Client: One lysine is the only charged residue in this site on the addiction module toxin RelE from Betaproteobacteria. I have a nanobody design directed at it.

The target sequence is: MVEFWTVHPPAKGPMAAWYKVMRGAAFANFAAVRSVFNSADKVGQFTVFNVGGGGYRVVVAIHFNRQKLYIRHVFTHAEYDRWSARLRSGK

The starting nanobody is: EVQLVESGGGQVETGGSLRLSCQASGSISDIEAIAWFRQRPGKEREFVATIGWRSSFATYGSSVKGRFTISRDNAKSTVYLQMNSLKPEDTAVYYCYAYTSTGYSWGQGTQVTVSS

The predicted pose of the binder on its target:
């Protein structure tokens, strides 16, 4: 996370706030997440968050039963489009 | 853009209650959720509570669960934080935060001081 906003300074504020909510809120399931982060989306086994007004995508593996959150990727919009296209094609 | 204005802070004795207000204006249709954070002296801002803008879902940080209640009045575009059973440890600047589809906003903060 810190390395991402070293390269993308405008991401620091929104990502830090997003992360503090995710750590503090202890969401029980995806529906609870969507109630707070309306634009969150499930992509395969991942939950994808729009952060910084959609400028950044945070790809997260959430284990609701253990309350574990693993940040897998932090992408710009363009990086995410390429990654998600590959995922859909199976390649 | 969303503007947030907090109010309702002040001094109160241990065991007392206060209600904070966060009034939103501007592009409020962009709001997805409102949260309260607080910054205790010498500490980073910490999560207190959040509520969805279009749902009744609310959740709380462990240190305030059972004592604080977050709520929303849609007609006034206002989110409240009812703080009961206040402790000196609750002394902080309380900030309202909006997570929006276009970005984010912070309010200016309101001071809460709990005396022993």
């Amino acid at each position: 996370m810190v390395e991402f906003w070293t390269v993308h300074p405008p991401a620091k504020g929104p990502m830090a706030a997003w992360y503090k909510v995710m750590r503090g809120a202890a969401f029980a399931n995806f529906a609870a997440v969507r109630s707070v982060f309306n634009s969150a989306d499930k992509v395969g086994q991942f939950t994808v968050f729009n952060v910084g007004g959609g400028g950044y995508r945070v790809v997260v593996a959430i284990h609701f039963n253990r309350q574990k959150l693993y940040i897998r990727h932090v992408f710009t919009h363009a990086e995410y489009d390429r990654w998600s296209a590959r995922l859909r094609s199976g390649k | 853009e969303v503007q947030l204005v907090e109010s309702g802070g002040g001094q109160v004795e241990t065991g007392g209650s206060l209600r904070l207000s966060c009034q939103a204006s501007g592009s409020i249709s962009d709001i997805e959720a409102i949260a309260w954070f607080r910054q205790r002296p010498g500490k980073e801002r910490e999560f207190v509570a959040t509520i969805g803008w279009r749902s009744s879902f609310a959740t709380y940080g462990s240190s305030v669960k059972g004592r604080f209640t977050i709520s929303r009045d849609n007609a006034k575009s206002t989110v409240y934080l009812q703080m009961n059973s206040l402790k000196p440890e609750d002394t902080a600047v309380y900030y309202c935060y909006a997570y929006t589809s276009t970005g984010y906003s912070w309010g200016q903060g309101t001071q809460v001081t709990v005396s022993s």

How do they meet?

Consultant: All the structures and effects here are predictions from a model, with no experiment behind them. Numbering runs sequentially along each chain, without an antibody scheme.

That lysine, target K20, forms a salt bridge with binder E44. The binder's framework residues F37 and F47 rest against target V21, CDR2 lies around target V36, and CDR1 reaches the target loop at N38 and S39. CDR3 covers target P14, A17 and F37. Each round is compared with the parent sequence, meaning the best design so far.

Client: What does T59W/Y99I do?

Consultant: Binder T59 hydrogen-bonds to the backbone of target A25, while Y99 touches target F37 and bonds to the backbone of N50. The pair is predicted to be harmful. W59 keeps its bond and spreads over target A25 to A28 and A32. I99 touches target V21 and F37 but loses the N50 bond, and binder F57 loses target F27 and V36. Those losses may outweigh the added packing.

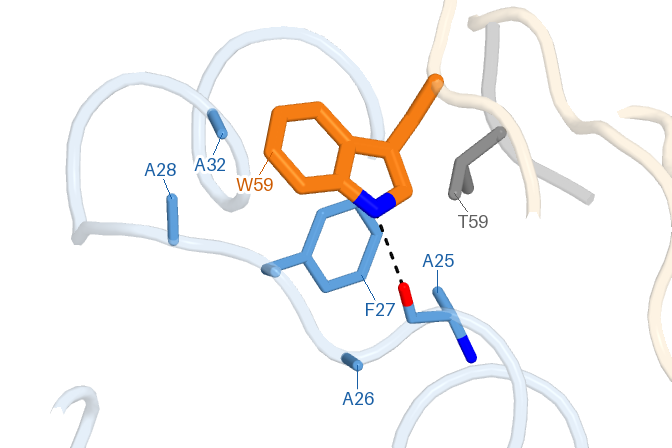
T59W is shown near target A25, F27 and A32, with the old side chain gray, the new one orange and target residues blue. Only one of the repeated predictions is pictured each time, with dashes for its possible hydrogen bonds; the text follows the consensus of the predictions, so the two can differ.

Client: And E32M/S101Q?

Consultant: Binder E32 hydrogen-bonds to the backbone of target N38 and S39, and S101 grazes target G53 and G54. This variant comes out far behind in the prediction, with no reliable placement on the target. Methionine cannot reproduce glutamate's hydrogen bonds, a plausible cause, though either mutation could contribute.

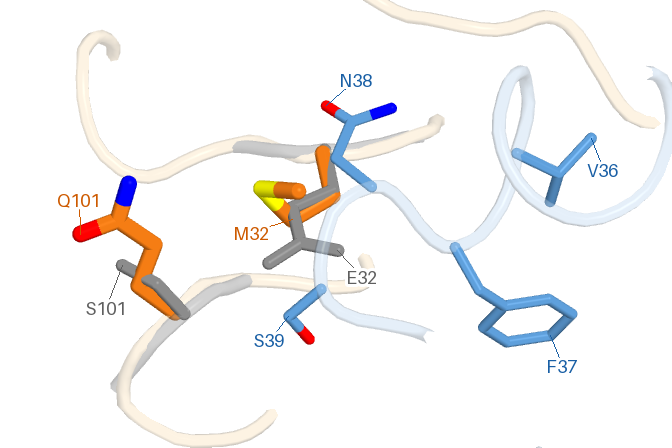
E32M/S101Q is laid onto the parent's pose beside target N38 and S39.

Client: How about T102S/Y104W?

Consultant: In CDR3, T102 skims target G53 and Y104 rests on target P14. The change is predicted to be harmless, but brings no gain and is not kept. W104 adds target G52, and binder S55 gains a bond to the backbone of target S35, apparently to little net effect.

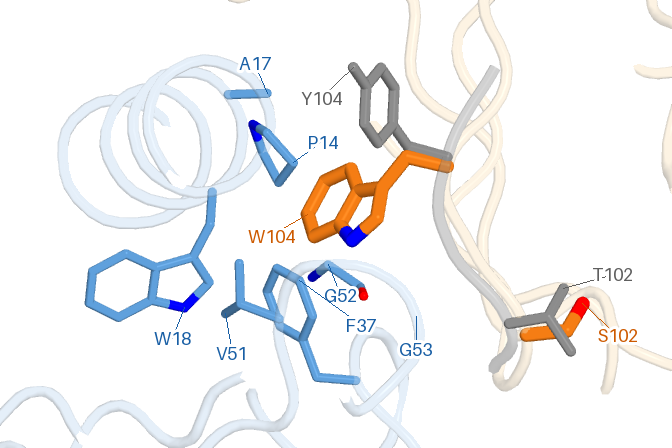
T102S/Y104W appears with target P14, G52 and G53.

Client: What happens with E32Q/S101A?

Consultant: These again replace the glutamate bonded to target N38 and S39 and the serine near target G53. They are predicted to weaken binding, and the docking becomes uncertain. Glutamine has a similar shape but no charge, so it may hold backbone NH groups less well, although its effect is not isolated.

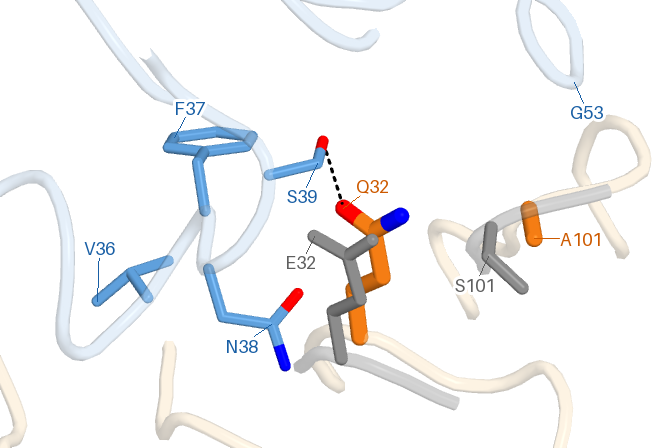
E32Q/S101A is shown with target N38, S39 and G53.

Client: And E32L alone?

Consultant: Here only the side chain bonded to target N38 and S39 changes. The mutation is predicted to be very harmful, and no dependable binding arrangement emerges. Leucine's side chain cannot accept hydrogen bonds, which suggests that the glutamate's bonds help anchor the nanobody.

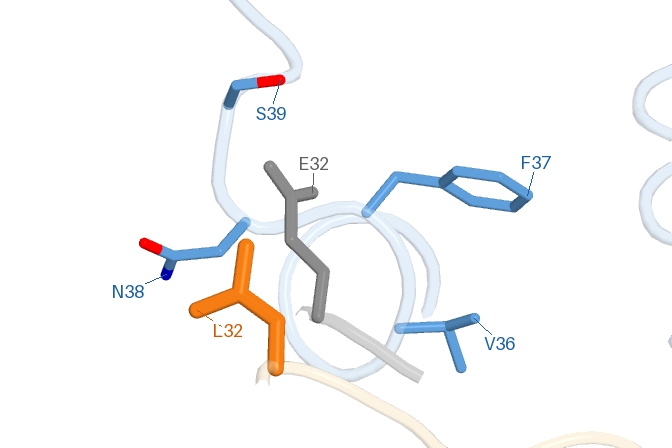
E32L is shown beside target V36 through S39.

Client: What about F57W?

Consultant: F57, in CDR2, sits against target F27, A32, S35 and V36. Tryptophan is predicted to weaken binding greatly. The complex is too uncertain to read contacts from, but the double ring may be too bulky for this patch.

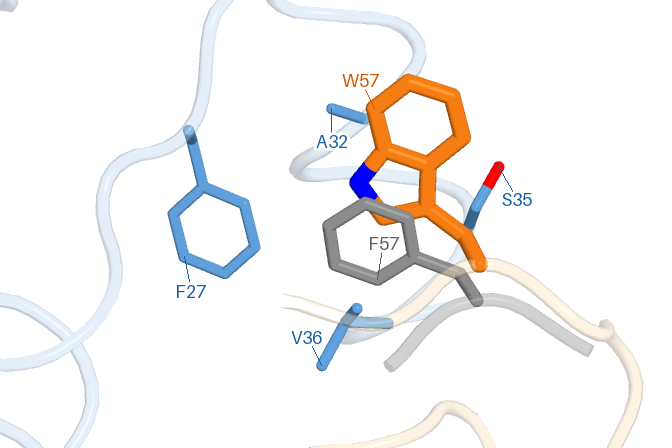
F57W appears among target F27, A32, S35 and V36.

Client: How does F57Y/Y104H fare?

Consultant: Binder F57 covers that same patch, and Y104 lies on target P14. The pair comes out ahead in the prediction and becomes the parent sequence. Both new rings keep the old partners, and binder S55 gains a bond to the backbone of target S35. That bond also appears with T102S/Y104W without benefit, so the contacts do not clearly explain the gain, and neither mutation can take sole credit.

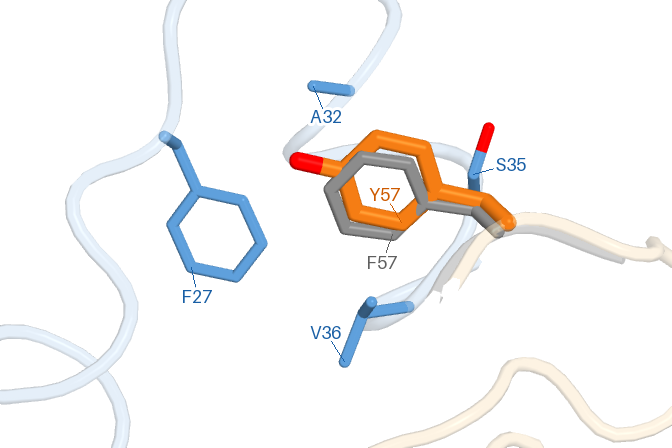
F57Y is shown against target F27, A32, S35 and V36.

Client: What follows from E32W/Y57F?

Consultant: Binder E32 bonds to target N38 and S39, and Y57 covers the patch around target V36. This round comes out far behind in the prediction, without a trustworthy pose. Since phenylalanine at 57 is compatible with docking in the starting design, losing the glutamate to a bulky ring is the likelier cause.

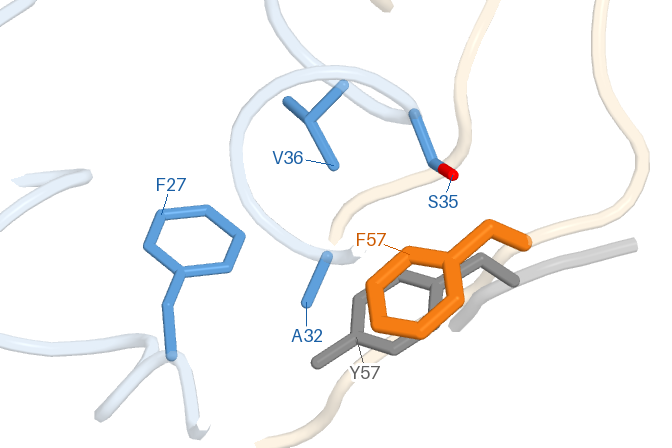
Y57F is drawn with target F27, A32, S35 and V36.

Client: And T50W/T102Y?

Consultant: T50, in CDR2, touches target V36, while T102 only brushes target G53. Together the mutations are predicted to be very harmful, leaving the nanobody's position unresolved. Tryptophan may overcrowd the space by V36, though the tyrosine could share the blame.

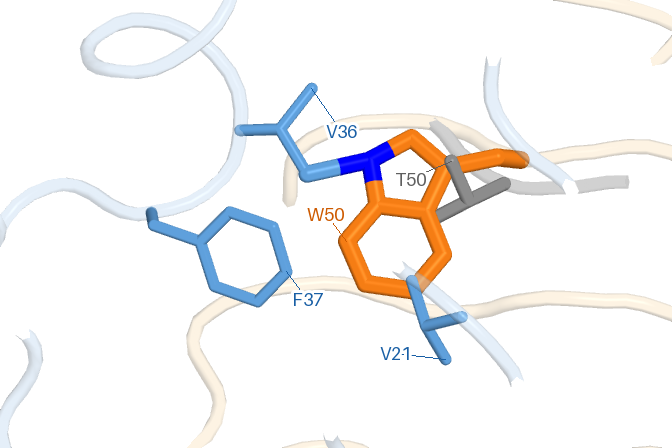
T50W is shown near target V21, V36 and F37.

Client: What does S55Y/T59Y do?

Consultant: Binder S55 and T59 bond to the target backbone at S35 and A25, respectively. The variant comes out level in the prediction, so the parent sequence stays. Both backbone bonds go. Y55 leans on target S35, while Y59 bonds to it and takes over target F27, A32 and V36 from binder Y57. This looks like one ring replacing another on the same surface.

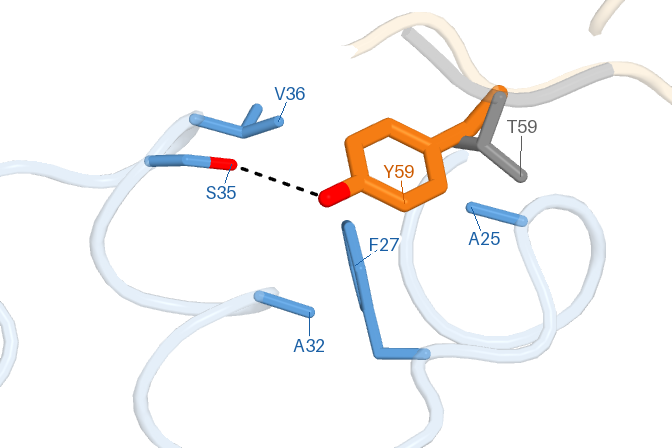
T59Y appears with target A25, F27, A32, S35 and V36.

Client: How about H104F?

Consultant: Binder H104 rests on target P14. Phenylalanine is predicted to weaken binding, though it touches the same proline. The contacts offer no explanation; perhaps a smaller, more polar ring suits this spot.

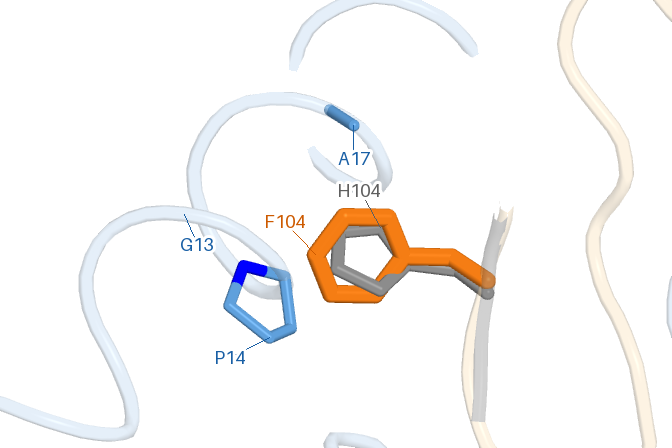
H104F is shown beside target G13, P14 and A17.

Client: How about A33F?

Consultant: A33, in CDR1, touches only target V36. The mutation is predicted to strengthen binding and joins the parent sequence. F33 reaches target V21, V36 and F37, so the ring probably fills a hydrophobic space that alanine's methyl group leaves open.

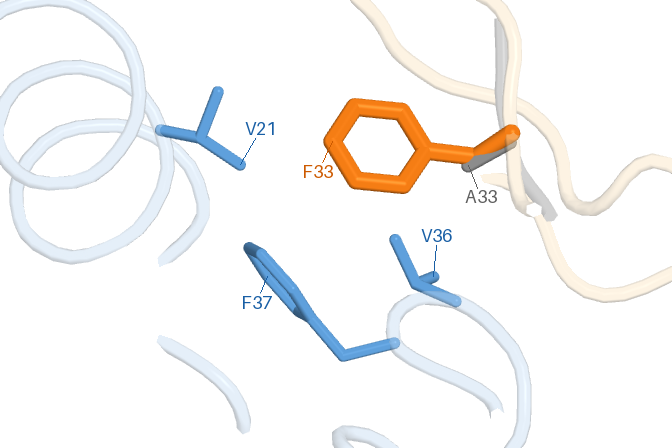
A33F is shown among target V21, V36 and F37.

Client: What happens with E32Q/Y57N?

Consultant: Binder E32 holds target N38 and S39, and Y57 covers target F27, A32, S35 and V36. The pair comes out behind in the prediction. Q32 keeps the hydrogen bonds, but N57 contacts only target S35, and binder T59 loses its bond to target A25. Lost aromatic packing is a likely cause, and the missing charge may add to it.

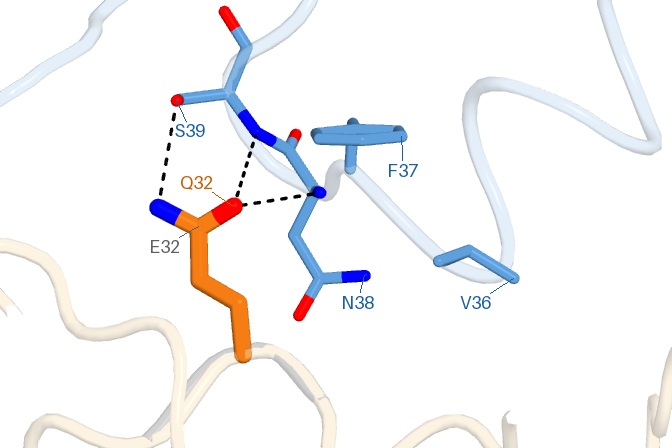
E32Q is drawn beside target V36 through S39.

Client: And T50V?

Consultant: Binder T50 lies against target V36. Valine is predicted to be harmless, with no advantage, and is not carried forward. It keeps that contact, although binder T59 loses its bond to target A25. Valine and threonine are similar in shape, so size may matter more here than the hydroxyl.

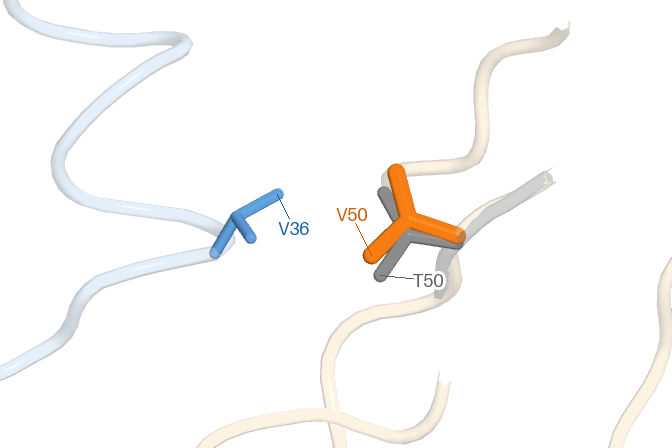
T50V is shown next to target V36.

Client: What about G52T/Y57L?

Consultant: Binder G52 grazes target S35, beside the patch under Y57. These mutations are predicted to be harmful. The nanobody docks differently, with T52 on target V36 and L57 on target A25. Added bulk at 52, loss of the ring at 57, or both could drive the shift.

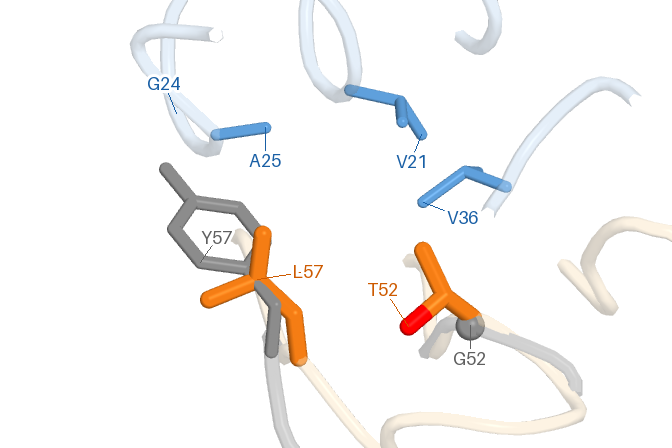
G52T/Y57L is shown near target A25 and V36, with the old binder laid onto the new pose.

Client: How does Y97F/T100D fare?

Consultant: In CDR3, Y97 touches target A17 and T100 skims target G53. The variant comes out behind in the prediction. F97 retains A17, D100 has no stable partner, and binder R54 gains a bond to target N38. The contacts leave the decline unexplained, though an unpaired charge or the missing hydroxyl might cost something.

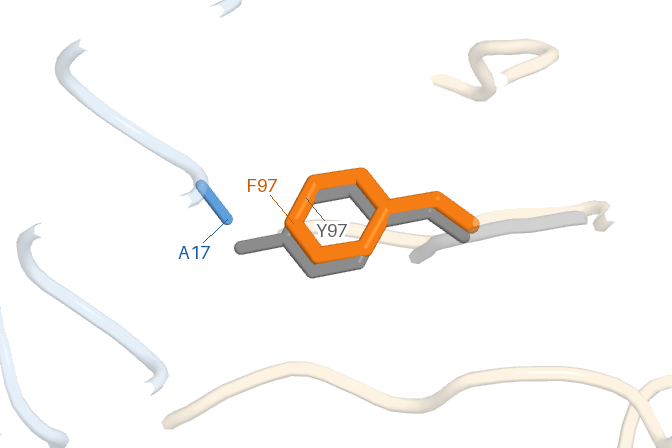
Y97F is shown next to target A17.

Client: And R54Y/S55L?

Consultant: Binder R54 lightly touches target N38, and S55 bonds to the backbone of target S35. The pair is predicted to weaken binding. Y54 remains marginal, and L55 touches S35 without the bond. That loss may contribute, but S55Y/T59Y loses it without penalty, so removing the arginine could matter too.

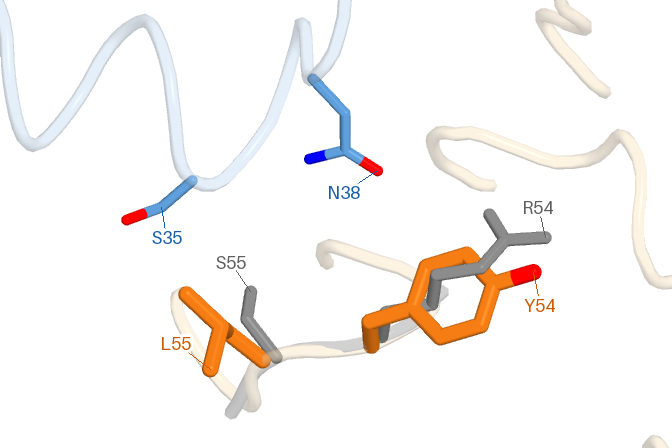
R54Y/S55L appears with target S35 and N38.

Client: What does E32Q/F33P do?

Consultant: Binder E32 bonds to target N38 and S39, and F33 spans target V21, V36 and F37. The combination is predicted to be very harmful. Q32 still bonds to S39 but loses the N38 backbone, and P33 no longer reaches V21. Proline probably underfills the space and may distort CDR1, though the two effects cannot be separated.

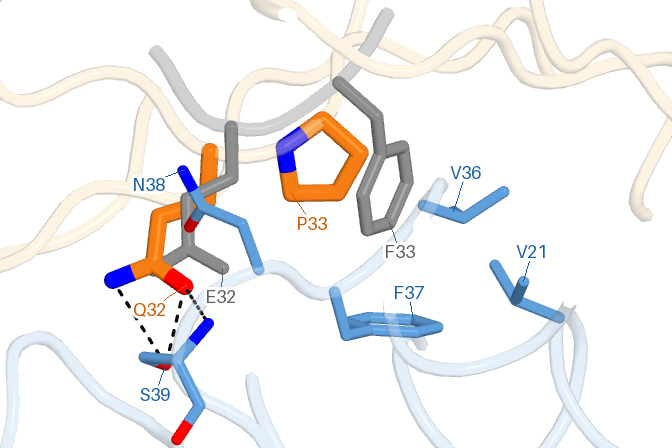
E32Q/F33P is shown with target V21 and V36 through S39.

Client: Which design is best overall?

Consultant: The one carrying A33F/F57Y/Y104H. It comes out far ahead of the start in the prediction, with a confidently modelled interface.

Its sequence is: EVQLVESGGGQVETGGSLRLSCQASGSISDIEFIAWFRQRPGKEREFVATIGWRSSYATYGSSVKGRFTISRDNAKSTVYLQMNSLKPEDTAVYYCYAYTSTGHSWGQGTQVTVSS

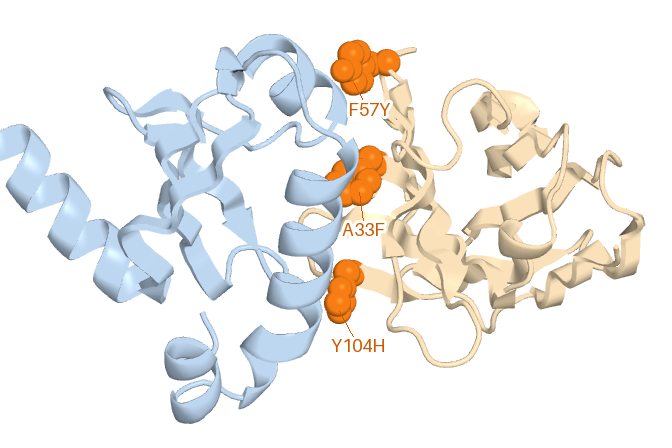
The whole final complex has the target pale blue, the binder pale orange and side chains that differ from the start as orange spheres.

Client: So what does this target want from a binder?

Consultant: The predictions favor a polar anchor beside well-fitted aromatic rings: glutamate at binder 32 for the backbone of target N38 and S39, phenylalanine at 33 for target V21, V36 and F37, and a single aromatic ring at 57 for target F27, A32, S35 and V36. The preferred pairing is tyrosine at 57 with histidine at 104, which lies on target G13 and P14. Binder 50 suits a small side chain, threonine or valine.

Around these, the best design keeps hydrogen bonds from binder S55, T59 and Y99 to the target backbone. It also keeps the framework packing and the salt bridge to target K20, which no round probes.

The predictions argue against hydrophobic residues at binder 32, tryptophan at 57 and phenylalanine at 104. Paired mutations also cast doubt on glutamine at 32, proline at 33, tryptophan at 50 and nonaromatic residues at 57. Larger rings at 59 show no net benefit, probably because they compete for surface that 57 already covers.